# Side-chain variation in a minibinder against a SIS domain-containing protein

A phenylalanine near the C-terminus of the target, a SIS domain-containing protein from Gammaproteobacteria, marked the site addressed by an 83-residue minibinder. All structures and binding effects described here were computed, and none was measured.

Target sequence: MEQRVIELFNQSIEAKMSAGEALVYPIVGSASLMVEALLSDCRIFTCGNGLSATLASTLSYLLLNQYRIERPGFAAFCLSSDTVVETGLSQQANFTEIYSRQLRALSRSGDILVLFSANSNASNLVQATQTAHDREMTVIAFTGPGDNNISALLTGEDVEVRVDTPDAYRIQEIQLLSVFTLCELIELHLFGG

Starting binder sequence: GRFSKESVEKFFKRLEKRLKEIKENPKELFAFFGLDDDEDDDNPWHQFYRRPGKRKHPNMDMEEMIERVEKFYERMRERFLAE

A model of the two together, with the target as the first chain:
């Protein structure tokens, strides 16, 4: 059992070392887009299915509250955190529309959609991406390895942060580190170090 | 309370310091946003955000971006005092 714990920690270290250089520019680009949106008094929307909802909620919370610098909150909304909304929309319409319906009601031109997916081509994230573009939003997509329908929809103004490792739990660890990195970069750029 | 007098003073000094840094090196801020002058500059970020066309706005200059930062800081100061 002790050896299995050591092995898992080593796998995490190796995945982060392998991903580190590849993710620098996508993460910096994501921070740049979010800083520009915040300077323009725009909103940040986050979403993700299952465990990816925790990443979406974590990002929105750190933006609403603070990361390391005591500051006023930023306008951030997690679309994956209200059980009544999710179950109600799934019953009345369908699961595919649960994020896109919220974006149509809440978003404005210039807002950012940040979505998280480890290894899924979930239809509700595809439709959220399409709806974001229809509403003149920019998309930041945290994805896993391989081709996917979300990547195919992204434009030159969007950012994909693709974590190229096969294990979904290692992907989510790296995506969480990326969330903390984004929050730090945003605060450093806007408020200094 | 949420924000003490000391916290307000610290935050306002931080904004003042950051604005001074931006004004002293505004090209760093513009490179970060991909709003470079049309130089043969080595901008490592251009591959991640492609603007439609060559430039969004012909005279989106340093003064306009600095003014946007100043307005943002005014909003932040008002919100900090209100909390």
């Amino acid at each position: 059992m002790e050896q299995r714990v050591i092995e898992l920690f080593n796998q995490s270290i190796e995945a982060k070392m392998s991903a580190g250089e590849a993710l620098v520019y996508p993460i910096v680009g994501s921070a740049s887009l979010m800083v520009e949106a915040l300077l323009s008094d725009c909103r940040i929307f986050t979403c993700g299915n299952g465990l990816s909802a925790t990443l979406a909620s974590t990002l929105s919370y750190l933006l609403l509250n603070q990361y390391r610098i005591e500051r006023p909150g930023f306008a951030a909304f997690c679309l994956s955190s209200d059980t009544v909304v999710e179950t109600g929309l799934s019953q009345q319409a369908n699961f595919t529309e649960i994020y896109s319906r919220q974006l149509r009601a809440l978003s404005r031109s210039g807002d950012i959609l940040v979505l998280f997916s480890a290894n899924s081509n979930a239809s509700n994230l595809v439709q959220a991406t399409q709806t974001a573009h229809d509403r003149e939003m920019t998309v930041i997509a945290f994805t896993g390895p391989g081709d996917n329908n979300i990547s195919a929809l992204l434009t030159g103004e969007d950012v994909e942060v693709r974590v190229d490792t096969p294990d979904a739990y290692r992907i989510q660890e790296i995506q969480l580190l990326s969330v903390f990195t984004l929050c730090e970069l945003i605060e450093l750029h806007l408020f200094g170090g | 309370g949420r924000f003490s007098k000391e916290s307000v003073e610290k935050f306002f000094k931080r904004l003042e310091k950051r604005l001074k840094e931006i004004k002293e090196n505004p090209k760093e801020l513009f490179a970060f946003f991909g709003l470079d002058d049309d130089e043969d500059d080595d901008n490592p970020w251009h591959q991640f955000y492609r603007r439609p066309g060559k430039r969004k706005h012909p005279n989106m200059d340093m003064e306009e971006m600095i003014e946007r930062v100043e307005k943002f800081y005014e909003r932040m100061r008002e919100r900090f005092l209100a909390e």

That residue, target Phe191, met binder helices 1 and 4. Binder helices 2 and 3 lay along the target helix spanning Tyr25 to Leu39. Each candidate was built from and compared with the baseline, the best design up to that point. All mutations were in the binder.

## 1. p.Tyr73His and p.Glu83Ile

Binder Tyr73, in helix 4, hydrogen-bonded to the backbone of target Leu190, while the terminal Glu83 grazed target Pro72 and Gly73. Predicted affinity was essentially unchanged, and the baseline stood. His73 preserved the hydrogen bond, suggesting that either polar ring could serve, and Ile83 made no lasting contact.

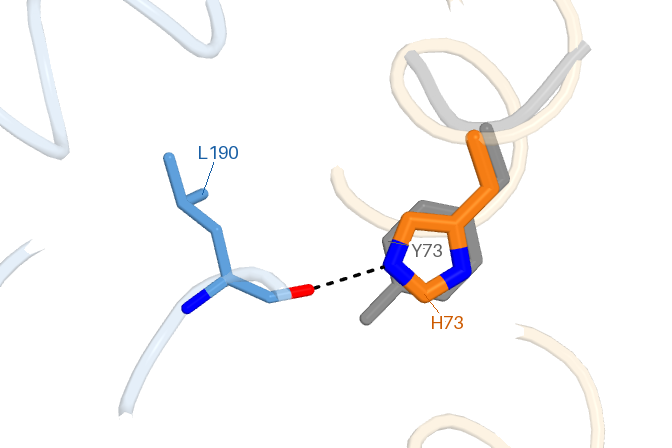
Binder p.Tyr73His beside target Leu190, with the old side chain gray, the new one orange and the target residue blue. Only one of the repeated predictions is pictured each time, with dashes for its possible hydrogen bonds; only those that persist from model to model count as bonds in the text.

## 2. p.Phe33Leu

In helix 2, binder Phe33 rested against target Val35, Glu36 and Leu39. The mutation was predicted to stabilize the complex and entered the baseline. Leu33 retained target Val35 and Glu36 but not Leu39, while binder Phe72 gained contact with target Phe74. A smaller hydrophobic side chain may have let the neighboring surfaces settle together.

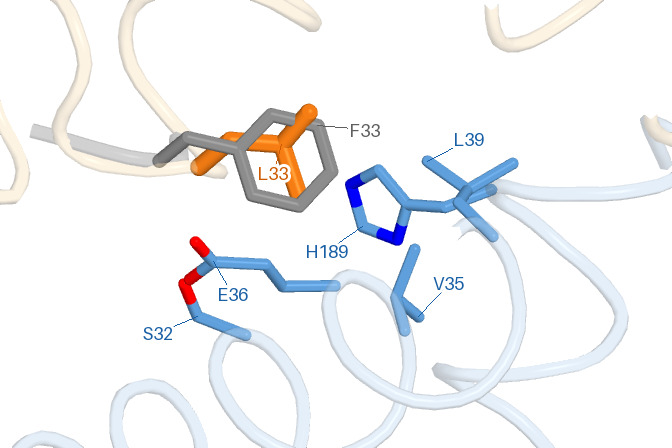
Binder p.Phe33Leu with target Val35, Glu36 and Leu39.

## 3. p.Arg14Glu

Binder Arg14, in helix 1, lay against target Ile69 and Phe191 and hydrogen-bonded to the Gly192 backbone. The mutation was computed to be unfavorable and was dropped. Glu14 only brushed Ile69 and Phe191. Glutamate is shorter and cannot donate a hydrogen bond, which probably left it ill-suited to the target's C-terminal backbone.

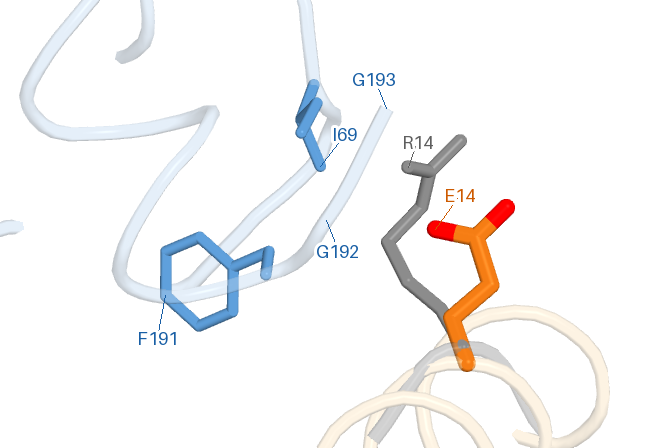
Binder p.Arg14Glu with target Ile69, Phe191 and Gly192.

## 4. p.Pro52Ile, p.Arg55Lys and p.Phe80Met

In binder helix 3, Pro52 skimmed target Gly156, and Arg55 scarcely reached target Ser32, Leu33 and Glu36. Binder Phe80, in helix 4, covered target Glu70, Arg71 and Pro72. The modelled interface improved, and all three mutations were carried forward.

Ile52 and Lys55 both met target Glu157, the lysine forming a salt bridge, whereas Met80 kept only target Pro72. Engaging this acidic loop plausibly outweighed the lost aromatic packing, although no mutation was tested separately.

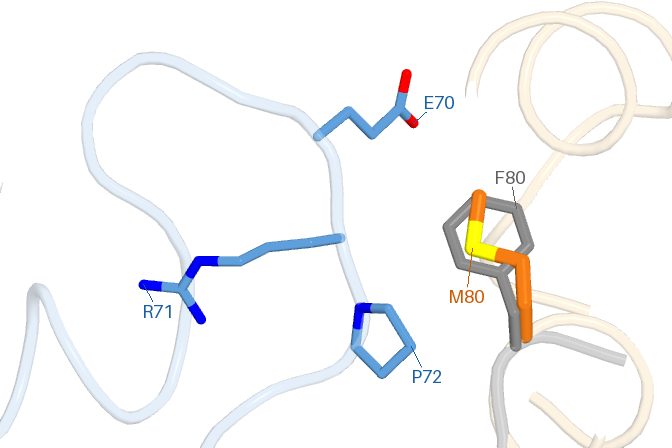
Binder p.Phe80Met with target Glu70, Arg71 and Pro72.

## 5. p.Phe72Ile

From helix 4, binder Phe72 reached a hydrophobic patch formed by target Leu38, Leu39, Leu190 and Phe191. Predicted affinity was lower with isoleucine, so phenylalanine stayed. Ile72 touched only Leu39, and binder Arg75 lost its hydrogen bond to that residue's backbone. The shorter, branched side chain apparently could not span the two target helices.

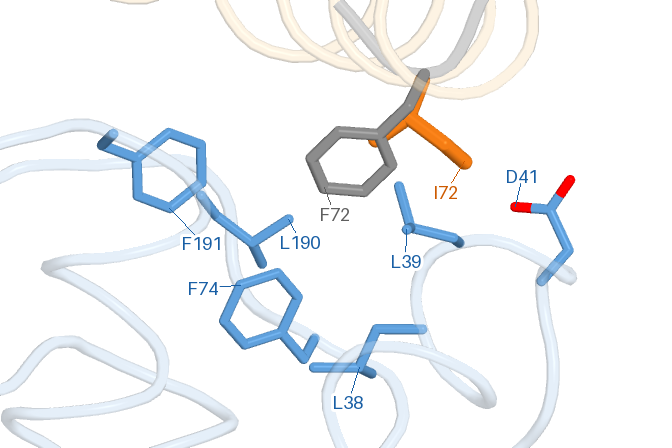
Binder p.Phe72Ile with target Leu38, Leu39, Leu190 and Phe191.

## 6. p.Phe32Leu and p.Ile52Tyr

Binder Phe32, in helix 2, nestled among target Val28, Ala31, Ser32, Val35 and His189, and binder Ile52 touched target Glu157. The pair was predicted to destabilize the complex and was set aside.

Leu32 kept a backbone hydrogen bond to target Ser32 but lost Val28, Ala31 and Val35. Tyr52 added contacts with target Leu33, Asp158 and Val159, including a hydrogen bond to the Asp158 backbone. These gains may have been too little to offset losing the ring at position 32.

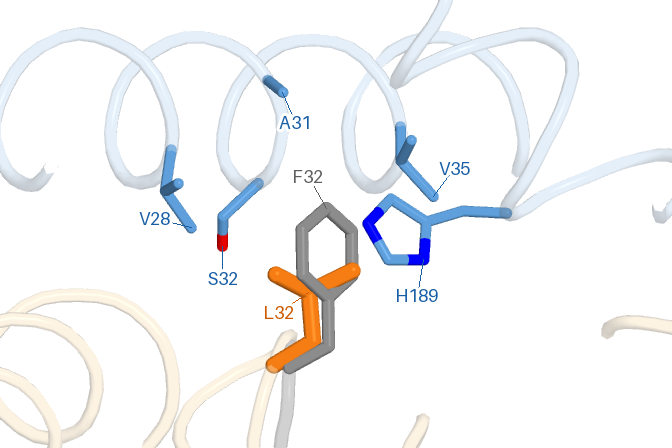
Binder p.Phe32Leu with target Val28, Ala31, Ser32, Val35 and His189.

## 7. p.Phe11Lys and p.Tyr49Ser

Binder Phe11, in helix 1, contacted target Arg71, Pro72 and Phe191. Binder Tyr49, in helix 3, lay over target Val28 and Gly29 and hydrogen-bonded to the Tyr25 backbone. The modelled interface deteriorated sharply, and neither mutation was kept.

Lys11 instead bonded to the backbone of target Glu70, and Ser49 to target Ser32, while other helix 1 contacts disappeared. The new polar interactions probably compensated poorly for aromatic packing, though each mutation's share remained unresolved.

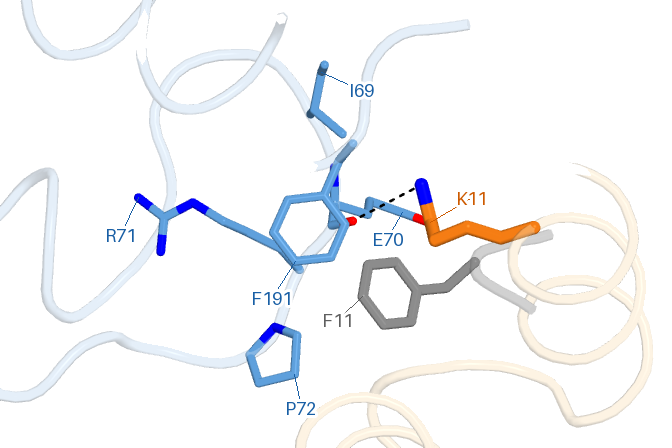
Binder p.Phe11Lys with target Glu70, Arg71, Pro72 and Phe191.

## 8. p.Arg14Met and p.Leu33Val

Binder Arg14 bonded to the backbone of target Gly192, and binder Leu33 sat against target Val35 and Glu36. Predicted affinity was much lower, and the baseline was retained. Met14 still touched target Ile69 and Phe191 but lacked the hydrogen bond, while Val33 hardly reached the target. Both the missing donor and the shortened side chain could have contributed.

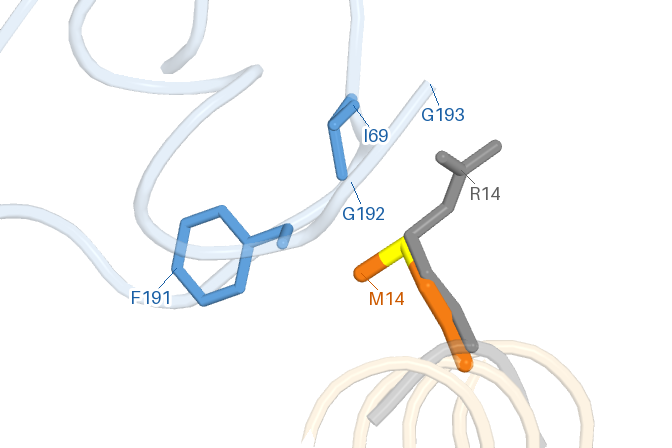
Binder p.Arg14Met with target Ile69, Phe191 and Gly192.

## 9. p.Leu15Pro

Binder Leu15, within helix 1, leaned on target Phe191. Proline was computed to be strongly unfavorable and was discarded. Pro15 made only marginal contact, and binder Phe3, Ser7 and Phe11 lost interactions with target Glu70 or Arg71. Lacking a backbone amide hydrogen, proline likely distorted the helix, which would explain these distant losses.

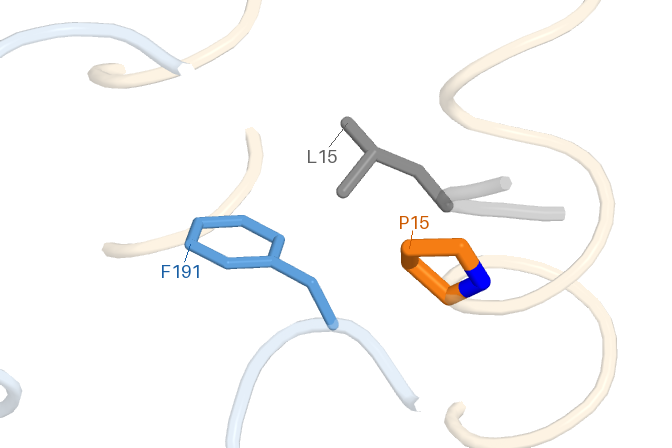
Binder p.Leu15Pro with target Phe191.

## 10. p.Arg75His

Binder Arg75, in helix 4, formed a salt bridge with target Asp41 and a hydrogen bond to the Leu39 backbone. The mutation was computed to be roughly neutral and was not adopted. His75 had no persistent target contact, suggesting that the arginine's interactions offered little net benefit, perhaps because water competed for them.

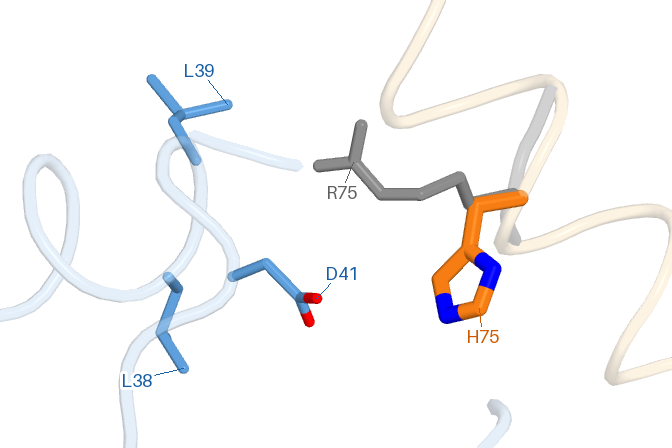
Binder p.Arg75His with target Leu38, Leu39 and Asp41.

## 11. p.Met76Trp

Also in helix 4, binder Met76 touched target Pro72 and Phe191. Predicted affinity stayed about level, and methionine remained. Trp76 kept both partners and added target Phe74, but binder Phe72 lost target Leu38. The extra bulk may simply have traded one contact for another.

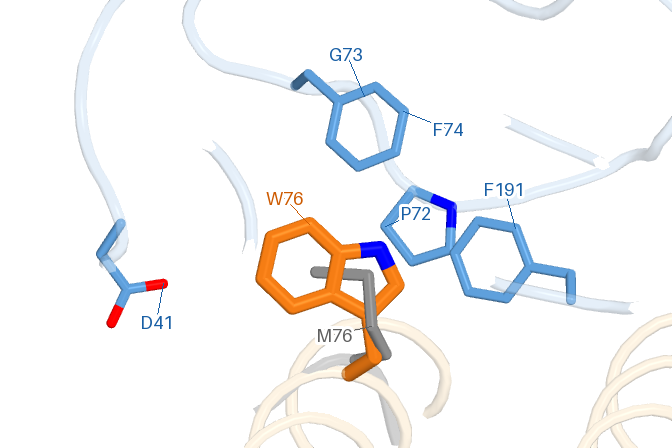
Binder p.Met76Trp with target Pro72, Phe74 and Phe191.

## 12. p.Leu33Ile and p.Phe72Val

Binder Leu33 adjoined target Val35 and Glu36, while binder Phe72 bridged target Leu38, Leu39, Leu190 and Phe191. The combination was predicted to destabilize the complex severely and was rejected. Ile33 preserved leucine's partners, whereas Val72 reached only Leu39. The resemblance to p.Phe72Ile implicated the missing ring, without excluding a cost at position 33.

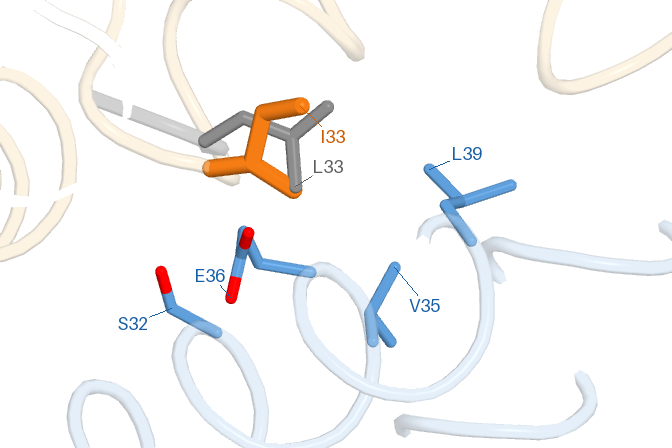
Binder p.Leu33Ile with target Ser32, Val35, Glu36 and Leu39.

## 13. p.Arg18Ile and p.Arg75Ser

Binder Arg18, in helix 1, hydrogen-bonded to the backbone of target His189 and lay along Phe191 and Gly192. Binder Arg75 engaged target Leu39 and Asp41. The modelled interface deteriorated, so the baseline held.

Ile18 kept Phe191 and Gly192 but lost His189, and Ser75 had no stable partner. Because p.Arg75His had shed the same contacts without evident cost, position 18 seemed the likelier cause.

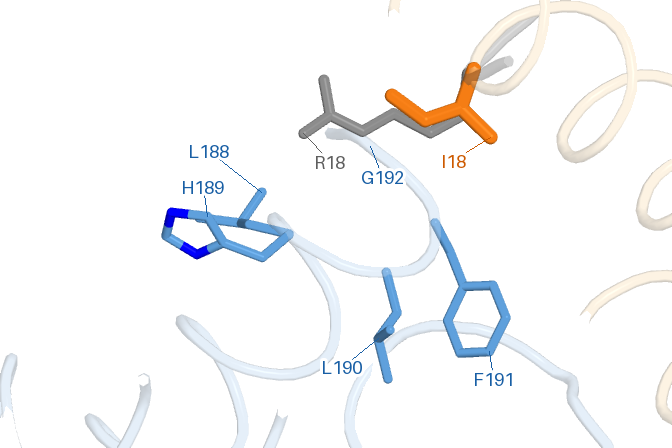
Binder p.Arg18Ile with target His189, Phe191 and Gly192.

## 14. p.Met76Glu

Binder Met76 offered a nonpolar surface to target Pro72 and Phe191. Glutamate left predicted affinity much the same and was not carried forward. Glu76 only grazed target Pro72 and Phe74, while binder Arg79 gained a salt bridge to target Asp41. Together with the tryptophan result, this suggested a tolerant position.

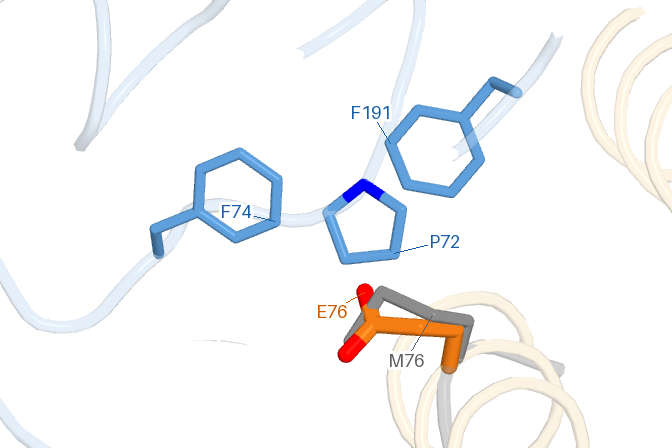
Binder p.Met76Glu with target Pro72, Phe74 and Phe191.

## 15. p.Phe48Lys and p.Tyr49Met

In helix 3, binder Phe48 rested on target Gly156, Glu157 and Val159, and binder Tyr49 engaged target Tyr25, Val28 and Gly29. Predicted affinity was higher, and both mutations joined the baseline.

Lys48 hydrogen-bonded to the backbones of target Gly156 and Asp158, Met49 contacted target Gly29 and Leu33, and binder Lys56 gained a salt bridge to target Glu36. An amine plausibly suited the loop's carbonyls, and flexible methionine the helix surface, but their effects were not separated.

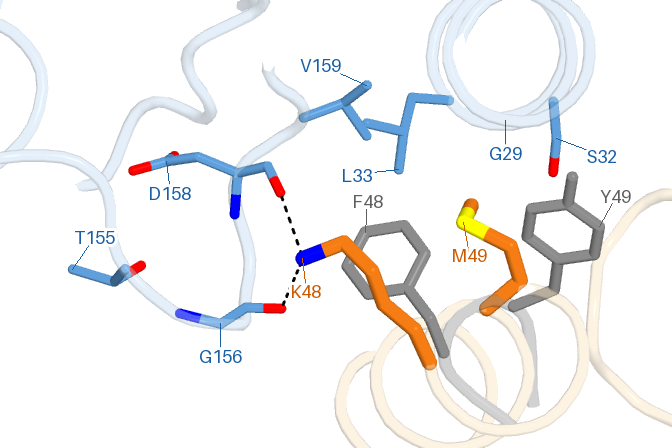
Binder p.Phe48Lys and p.Tyr49Met with target Gly29, Leu33, Gly156 and Asp158.

## The resulting design and the target's preferences

Candidate 15 ranked best overall, with much higher predicted affinity than the start and a confidently modelled interface. It carried p.Phe33Leu, p.Phe48Lys, p.Tyr49Met, p.Pro52Ile, p.Arg55Lys and p.Phe80Met.

Final binder sequence: GRFSKESVEKFFKRLEKRLKEIKENPKELFAFLGLDDDEDDDNPWHQKMRRIGKKKHPNMDMEEMIERVEKFYERMRERMLAE

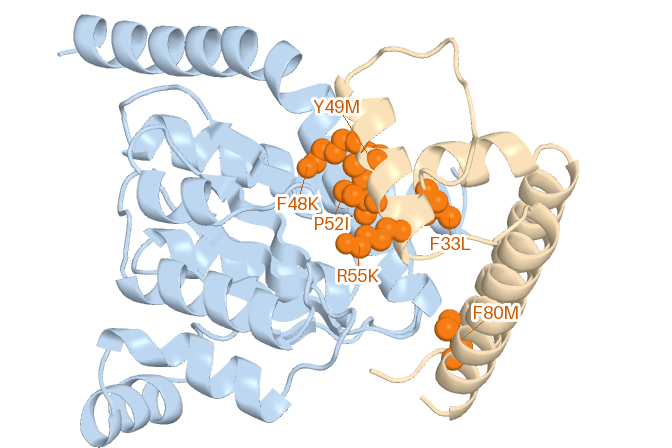
The final complex, with the target pale blue, the binder pale orange and side chains differing from the start as orange spheres.

The predictions favored a hydrophobic enclosure around target Phe191, built from binder Phe72, Leu15 in an unbroken helix and probably Phe11. Beside it, they favored long hydrogen-bond donors facing the target's C-terminal backbone, namely binder Arg14 and probably Arg18. Against target Val35, leucine was preferred at binder position 33, and apparently an aromatic ring at 32. In binder helix 3, lysines at 48 and 55 facing the target's acidic loop, with nonpolar residues at 49 and 52, were supported only in combinations.

Binder positions 73, 75 and 76 tolerated the replacements tried. The predictions argued against smaller branched residues at 72, proline at 15 and glutamate at 14, and, less directly, against lysine at 11, serine at 49 and valine at 33.